# Fitting a minibinder to the helices of a tail protein

The site on this tail protein posed a problem of mixed chemistry. Its helices displayed leucines and methionines, which favor nonpolar cover, among tyrosines, a tryptophan and charged residues, whose polar groups are costly to bury without a partner. An 87-residue minibinder had to accommodate both kinds of surface.

Target sequence: MTDLEMIGQAYVEWYHCNDKIHTVYEELKSHMEDSSPTITDYTDESFKNTLSLLSEKMLNCLHEATQAYDELNGLMLNYLIKQAS

Starting binder sequence: ERLRSLFELFFLVYDAFYRPVLLSGPDDLLEFRRAIEAGREDVPEDFAEIIIDFMENDGSPSYEVFLSVVRAFMKILRRFASGDDGR

Every structure and binding effect described here was computed, not measured. Each step mutated the current lead, initially the starting binder, and was judged against it.

## Step 1: Tryptophan in place of Pro26, tyrosine in place of Phe32 and Val70

The variant was a poorer predicted binder and was dropped. Binder Pro26, in a loop, had grazed target Tyr11, while Phe32 had rested on target Leu4 and Val70 on target Met58 and Leu62. Larger side chains may have crowded these spots, but the variant had no reliable pose in which to check.

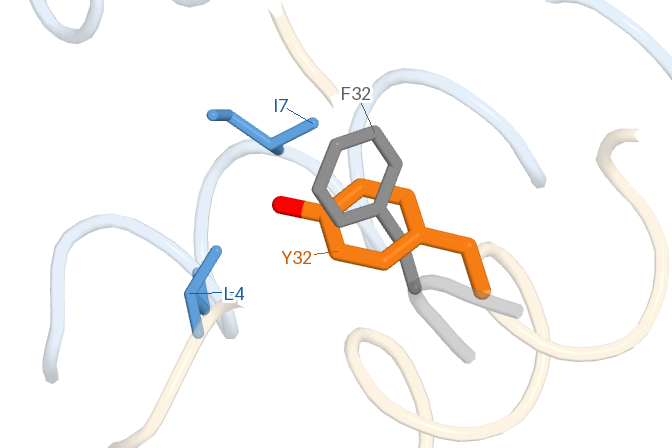
Tyrosine in place of binder Phe32, overlaid on the earlier pose near target Leu4 and Ile7, with the old side chain gray, the new orange and target residues blue. These views use one predicted model apiece and draw its polar contacts as dashes; only those that persist from model to model count as bonds in the text.

## Step 2: Isoleucine in place of Tyr14, valine in place of Ile52, histidine in place of Tyr63

Predicted affinity decreased, so the lead stood. Binder Tyr14 had covered target Ile21 and Tyr25, and Ile52 had touched target Leu80. Tyr63, in the binder's fourth helix, had hydrogen-bonded to target Trp14 and Asn18 and lain against Tyr69. Shorter replacements might not reach these partners, although the new pose was too uncertain to tell.

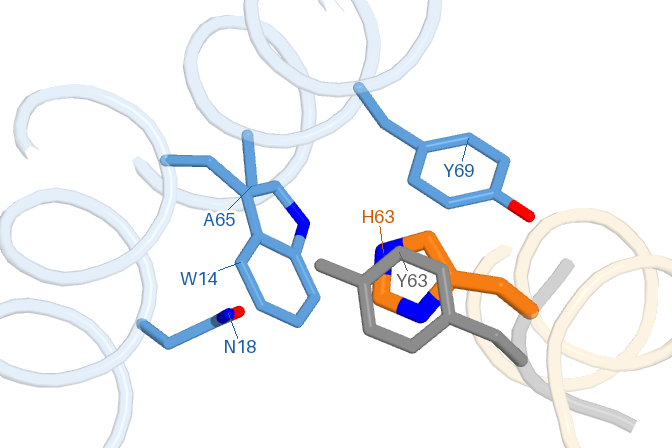
Histidine in place of binder Tyr63, near target Trp14, Asn18 and Tyr69.

## Step 3: Leucine in place of Phe7, phenylalanine in place of Met55

The modelled interface improved, and both mutations were carried forward. In the binder's third helix, Met55 had touched target Met76 and Leu77; phenylalanine instead met Trp14, Tyr69, Leu72 and Met76. A flat ring plausibly suited this aromatic, nonpolar patch, though its effect was not isolated. Binder Leu7 kept target Met32 but gave up Leu28 and Leu51.

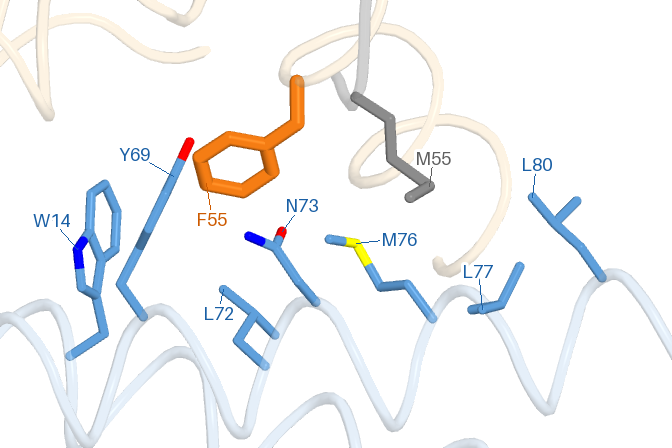
Phenylalanine in place of binder Met55, among target Trp14, Tyr69, Leu72 and Met76.

## Step 4: Valine in place of Phe10, serine in place of Tyr18

This pair was predicted to impair binding and was discarded. In the binder's first helix, Phe10 had lain against target Tyr25 and Leu28, and Tyr18 against target His22. Removing both rings probably cost buried surface, but no dependable pose emerged.

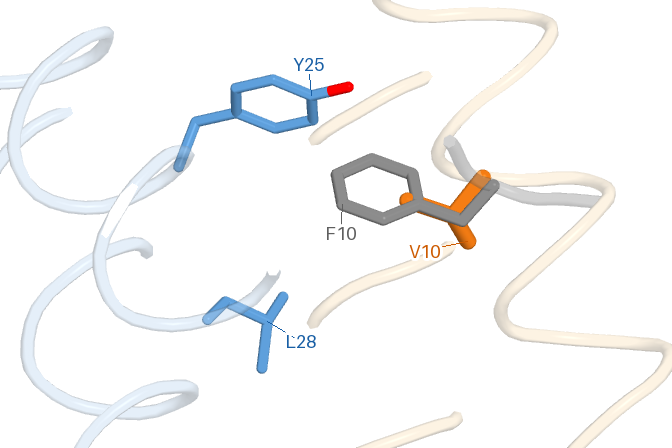
Valine in place of binder Phe10, near target Tyr25 and Leu28.

## Step 5: Arginine in place of Glu37, glycine in place of Tyr63 and Arg78

Predicted affinity fell sharply, and the lead was retained. Binder Glu37 had lacked a steady contact, but the glycines removed Tyr63's hydrogen-bonding side chain and Arg78's salt bridge to target Glu56. Glycine also tends to destabilize helices. With the pose unresolved, either explanation remained possible.

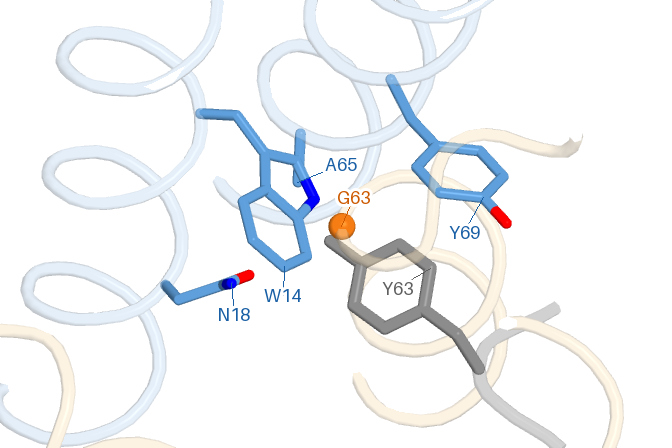
Glycine in place of binder Tyr63, overlaid on the earlier pose near target Trp14, Asn18 and Tyr69.

## Step 6: Glutamate in place of Asp15, tryptophan in place of Tyr18, valine in place of Leu77

Together these were predicted to be helpful, giving a new lead. Binder Glu15 preserved aspartate's hydrogen bond to target Tyr25 and salt bridge to Lys29. Its longer chain also leaned on Tyr25, perhaps offsetting its approach to the like-charged target Glu26. Binder Trp18 stayed on target His22, while Val77 kept target Leu51 and Ser55 but lost Leu28.

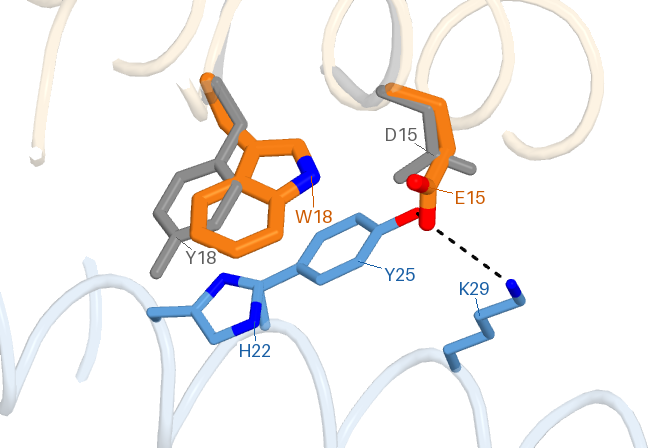
Glutamate and tryptophan in place of binder Asp15 and Tyr18, with target His22, Tyr25 and Lys29.

## Step 7: Valine in place of Ile52, alanine in place of Val70

The modelled interface deteriorated, and neither mutation was kept. Binder Val52 actually met target Leu80 more fully than isoleucine had. In the fourth helix, however, Ala70 reached target Leu62 alone, whereas valine had also touched Met58. A lone methyl group may have underfilled that nonpolar space.

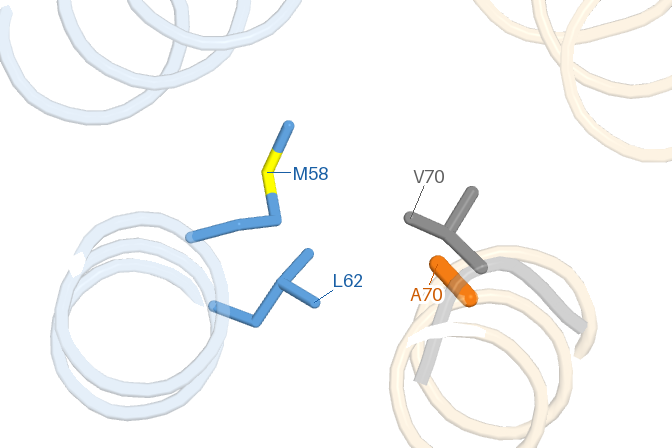
Alanine in place of binder Val70, beside target Met58 and Leu62.

## Step 8: Methionine in place of Ile51, glutamate in place of Ser60

A better predicted binder resulted and became the current lead. Binder Ile51 had contacted target Met76, Tyr79 and Leu80. Methionine kept Met76 and exchanged the others for Tyr11 and Trp14, suggesting that a flexible, sulfur-containing chain fitted well against these rings. Binder position 60, in a loop, made no steady contact before or after.

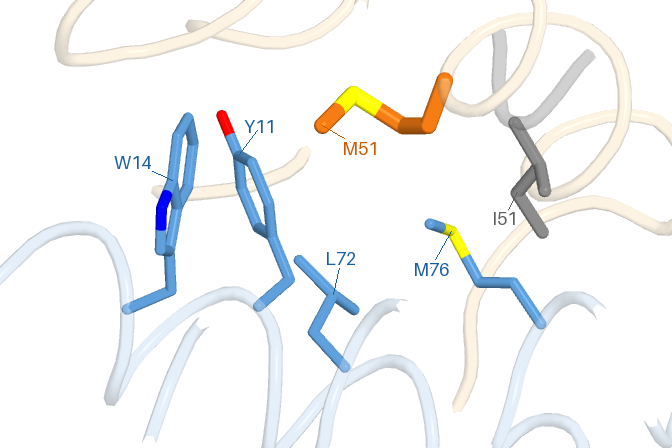
Methionine in place of binder Ile51, near target Tyr11, Trp14 and Met76, with the old binder overlaid on the new pose.

## Step 9: Isoleucine in place of Met51, phenylalanine in place of Tyr63, alanine in place of Met74

The combination was predicted to be very harmful and was rejected. It reversed the recent change at binder position 51, removed Tyr63's hydroxyl and truncated Met74, which had spanned target Leu28, Ser55, Met58 and Leu59. No trustworthy pose remained, and the three effects could not be separated.

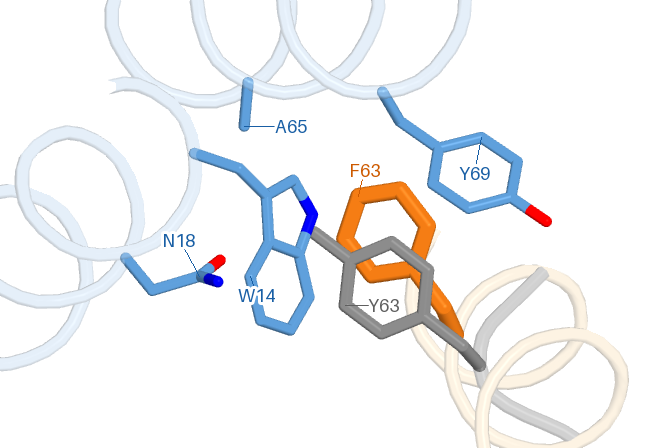
Phenylalanine in place of binder Tyr63, near target Trp14, Asn18 and Tyr69.

## Step 10: Alanine in place of Gly25, leucine in place of Pro44

The variant was a much poorer predicted binder, leaving the lead unchanged. Binder position 25 stayed off the target, and Leu44 touched target Glu5 where proline had skimmed Leu4. Elsewhere, binder Leu3, Arg4 and Glu37 lost contacts while Trp18 and Ile52 gained some. Glycine and proline often set loop geometry, so replacing these two loop residues may have shifted the helices.

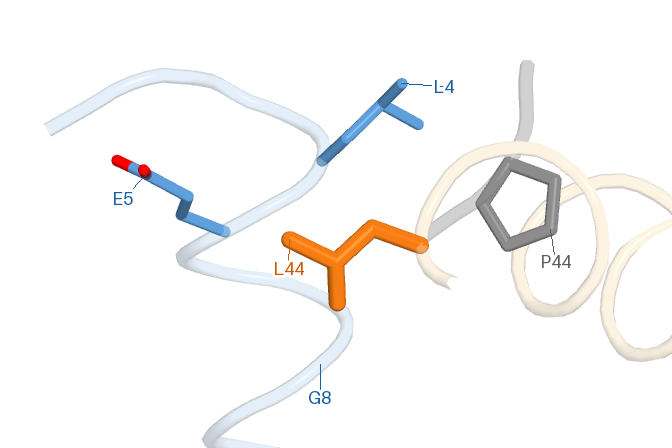
Leucine in place of binder Pro44, near target Leu4, Glu5 and Gly8.

## Step 11: Alanine in place of Arg4, tyrosine in place of Phe47

These mutations were predicted to impair binding and were set aside. Binder Arg4 had hydrogen-bonded to the backbone of target Met32 and Ser35; alanine merely touched target Tyr42. Binder Phe47 had nestled against target Ile7, Tyr11 and Met76, whereas tyrosine lay on target Leu4 and bonded to its backbone. That new bond apparently did not repay the losses.

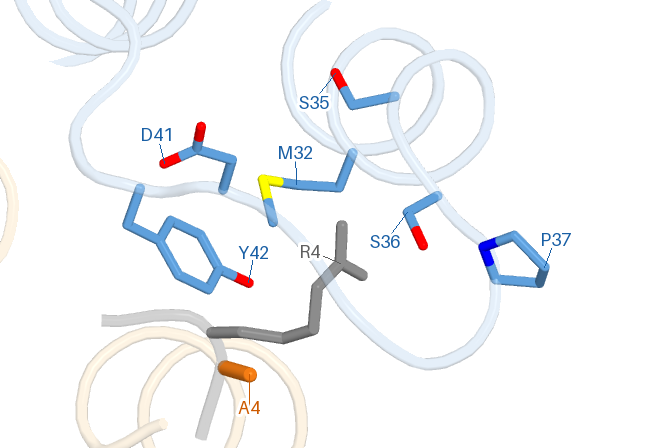
Alanine in place of binder Arg4, near target Met32, Ser35 and Tyr42.

## Step 12: Lysine in place of Leu29, phenylalanine in place of Tyr63

The modelled interface deteriorated badly, so the lead stayed. Binder Leu29 had only brushed target Tyr11, while phenylalanine at 63 could not form tyrosine's hydrogen bonds to target Trp14 and Asn18. The missing hydroxyl was a likely cause, but the pose was indeterminate and the added charge could also have mattered.

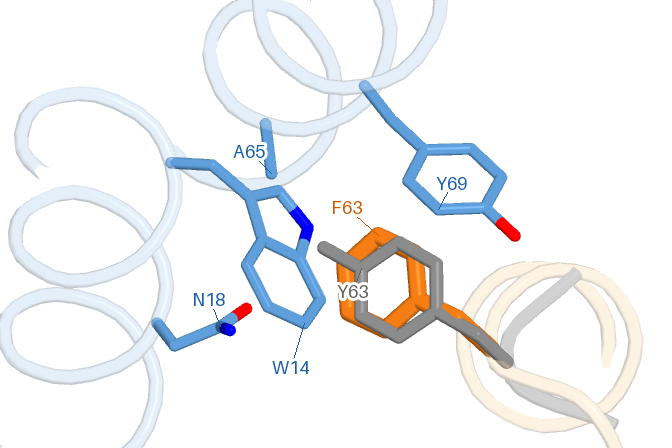
Phenylalanine in place of binder Tyr63, beside target Trp14, Asn18 and Tyr69.

## Step 13: Isoleucine in place of Leu22, leucine in place of Pro26 and Ile36

Predicted affinity decreased steeply, and the variant was abandoned. Binder position 22 still had no steady partner. Leu26 gained target Trp14 and Tyr15, but Leu36, in the second helix, lost isoleucine's contacts with target Gly8 and Val12. Binder Glu37, Val43 and Phe47 also shed contacts, perhaps because the loop rearranged without its proline.

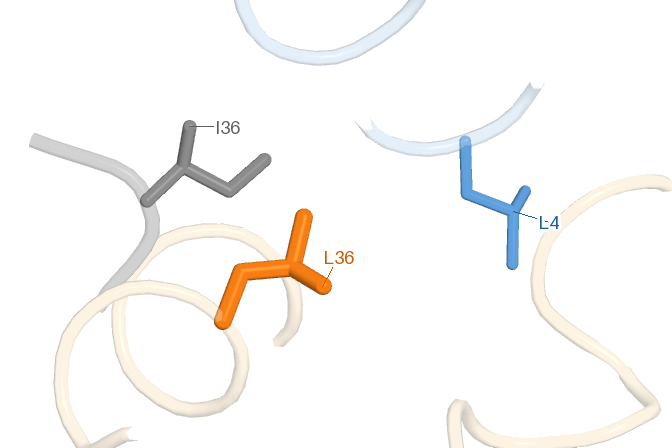
Leucine in place of binder Ile36, with target Leu4 and the old binder overlaid on the new pose.

## Step 14: Leucine in place of Val43, phenylalanine in place of Gly83

The pair was predicted to be harmful and was not adopted. Binder Val43 had touched target Leu4 and Ile7 and formed a backbone-to-backbone hydrogen bond with Leu4. Leucine kept only Ile7, possibly because its extra length displaced the loop. Binder Phe83, like glycine, scarcely reached target Lys48.

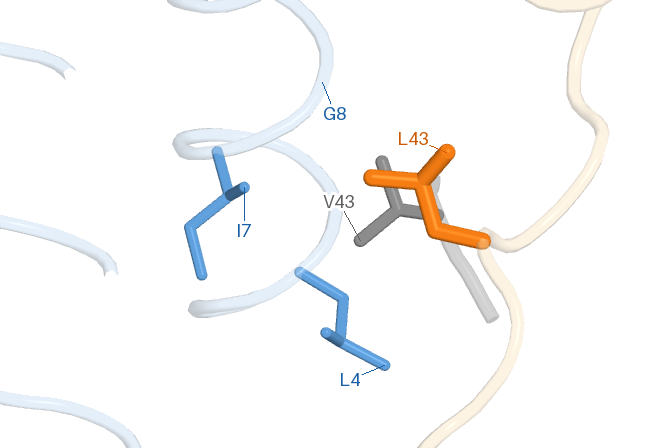
Leucine in place of binder Val43, near target Leu4, Ile7 and Gly8.

## Step 15: Tyrosine in place of Leu23, phenylalanine in place of Leu29, arginine in place of Glu49

The lead survived, as this variant was a poorer predicted binder. Binder Tyr23 turned a glancing contact with target Tyr15 into a firmer one and hydrogen-bonded to target Asp19, while Phe29 remained marginal at target Tyr11. Arg49 lost glutamate's contact with target Leu80 and only grazed Tyr79. Further losses at binder Arg4, Glu37 and Val43 may have helped outweigh the gain.

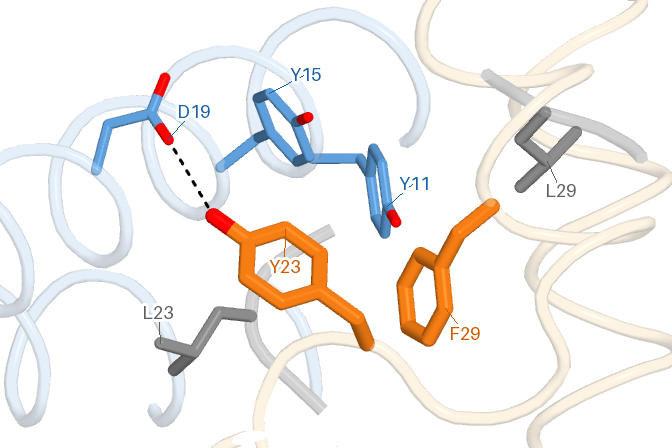
Tyrosine and phenylalanine in place of binder Leu23 and Leu29, near target Tyr11, Tyr15 and Asp19, with the old binder overlaid on the new pose.

## Step 16: Tryptophan in place of Leu3, leucine in place of Ile36 and Phe73

Predicted affinity increased, and the variant took over as lead. Binder Leu3 had touched only target Leu51; tryptophan also reached target Met32, Tyr42 and Phe47, its broad ring plausibly filling a hydrophobic patch. Binder Leu36 now met target Tyr11 and Val12, unlike in step 13, so its fit seemed to depend on the accompanying mutations. Binder position 73 had no steady contact either way.

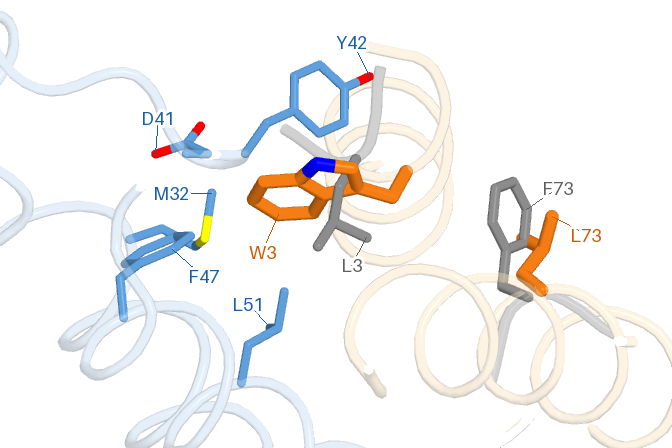
Tryptophan and leucine in place of binder Leu3 and Phe73, with target Met32, Tyr42, Phe47 and Leu51 and the old binder overlaid on the new pose.

## Step 17: Proline in place of Glu1, tyrosine in place of Phe10, phenylalanine in place of Glu64

These were predicted to impair binding severely and were left out. Binder positions 1 and 64 still touched target Tyr42 and Tyr69, respectively. Tyr10 lost phenylalanine's contact with target Met58, perhaps because a hydroxyl was unwelcome there. The contacts did not fully explain so large a decline.

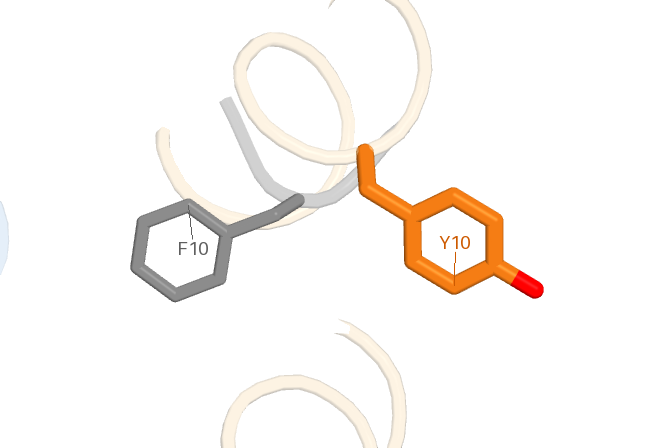
Tyrosine in place of binder Phe10, with the old binder overlaid on the new pose and no target residue close enough to draw.

## What the target wants from a binder

The best design came from step 16 and combined the mutations of steps 3, 6, 8 and 16. It was a far better predicted binder than the start, with a confidently modelled interface.

Final binder sequence: ERWRSLLELFFLVYEAFWRPVLLSGPDDLLEFRRALEAGREDVPEDFAEIMIDFFENDGEPSYEVFLSVVRALMKIVRRFASGDDGR

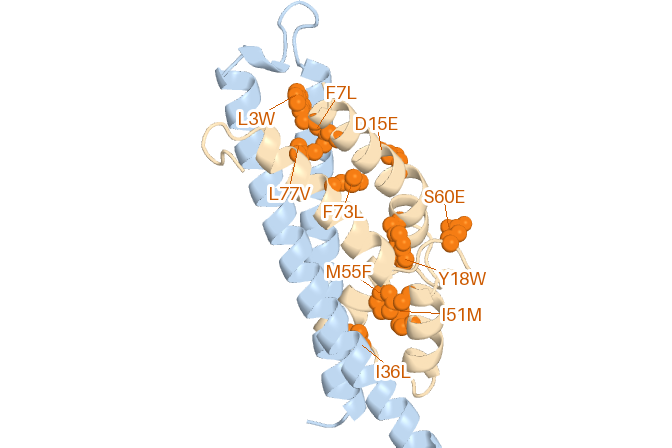
The final complex, with the target pale blue, the binder pale orange and side chains changed from the start as orange spheres.

Because mutations came in groups, lessons about single positions remained inferences. The predictions favored substantial nonpolar side chains on the hydrophobic patches. Binder Trp3 covered target Met32, Tyr42, Phe47 and Leu51; binder Met51 and Phe55 shared target Trp14 and Met76; and binder Val70 and Met74 lay along the target helix bearing Met58, Leu59 and Leu62.

They also favored matched polar partners: binder Tyr63 for target Trp14 and Asn18, Glu15 for target Tyr25 and Lys29, and Arg78 for target Glu56. Every variant lacking Tyr63 lost a dependable pose.

The predictions argued against shrinking binder positions 70 and 74, replacing the phenylalanines at 10 and 47, and disturbing the loop residues Gly25, Pro26, Val43 and Pro44. Extra bulk was favored where it reached a matching surface and left the surrounding fit largely intact.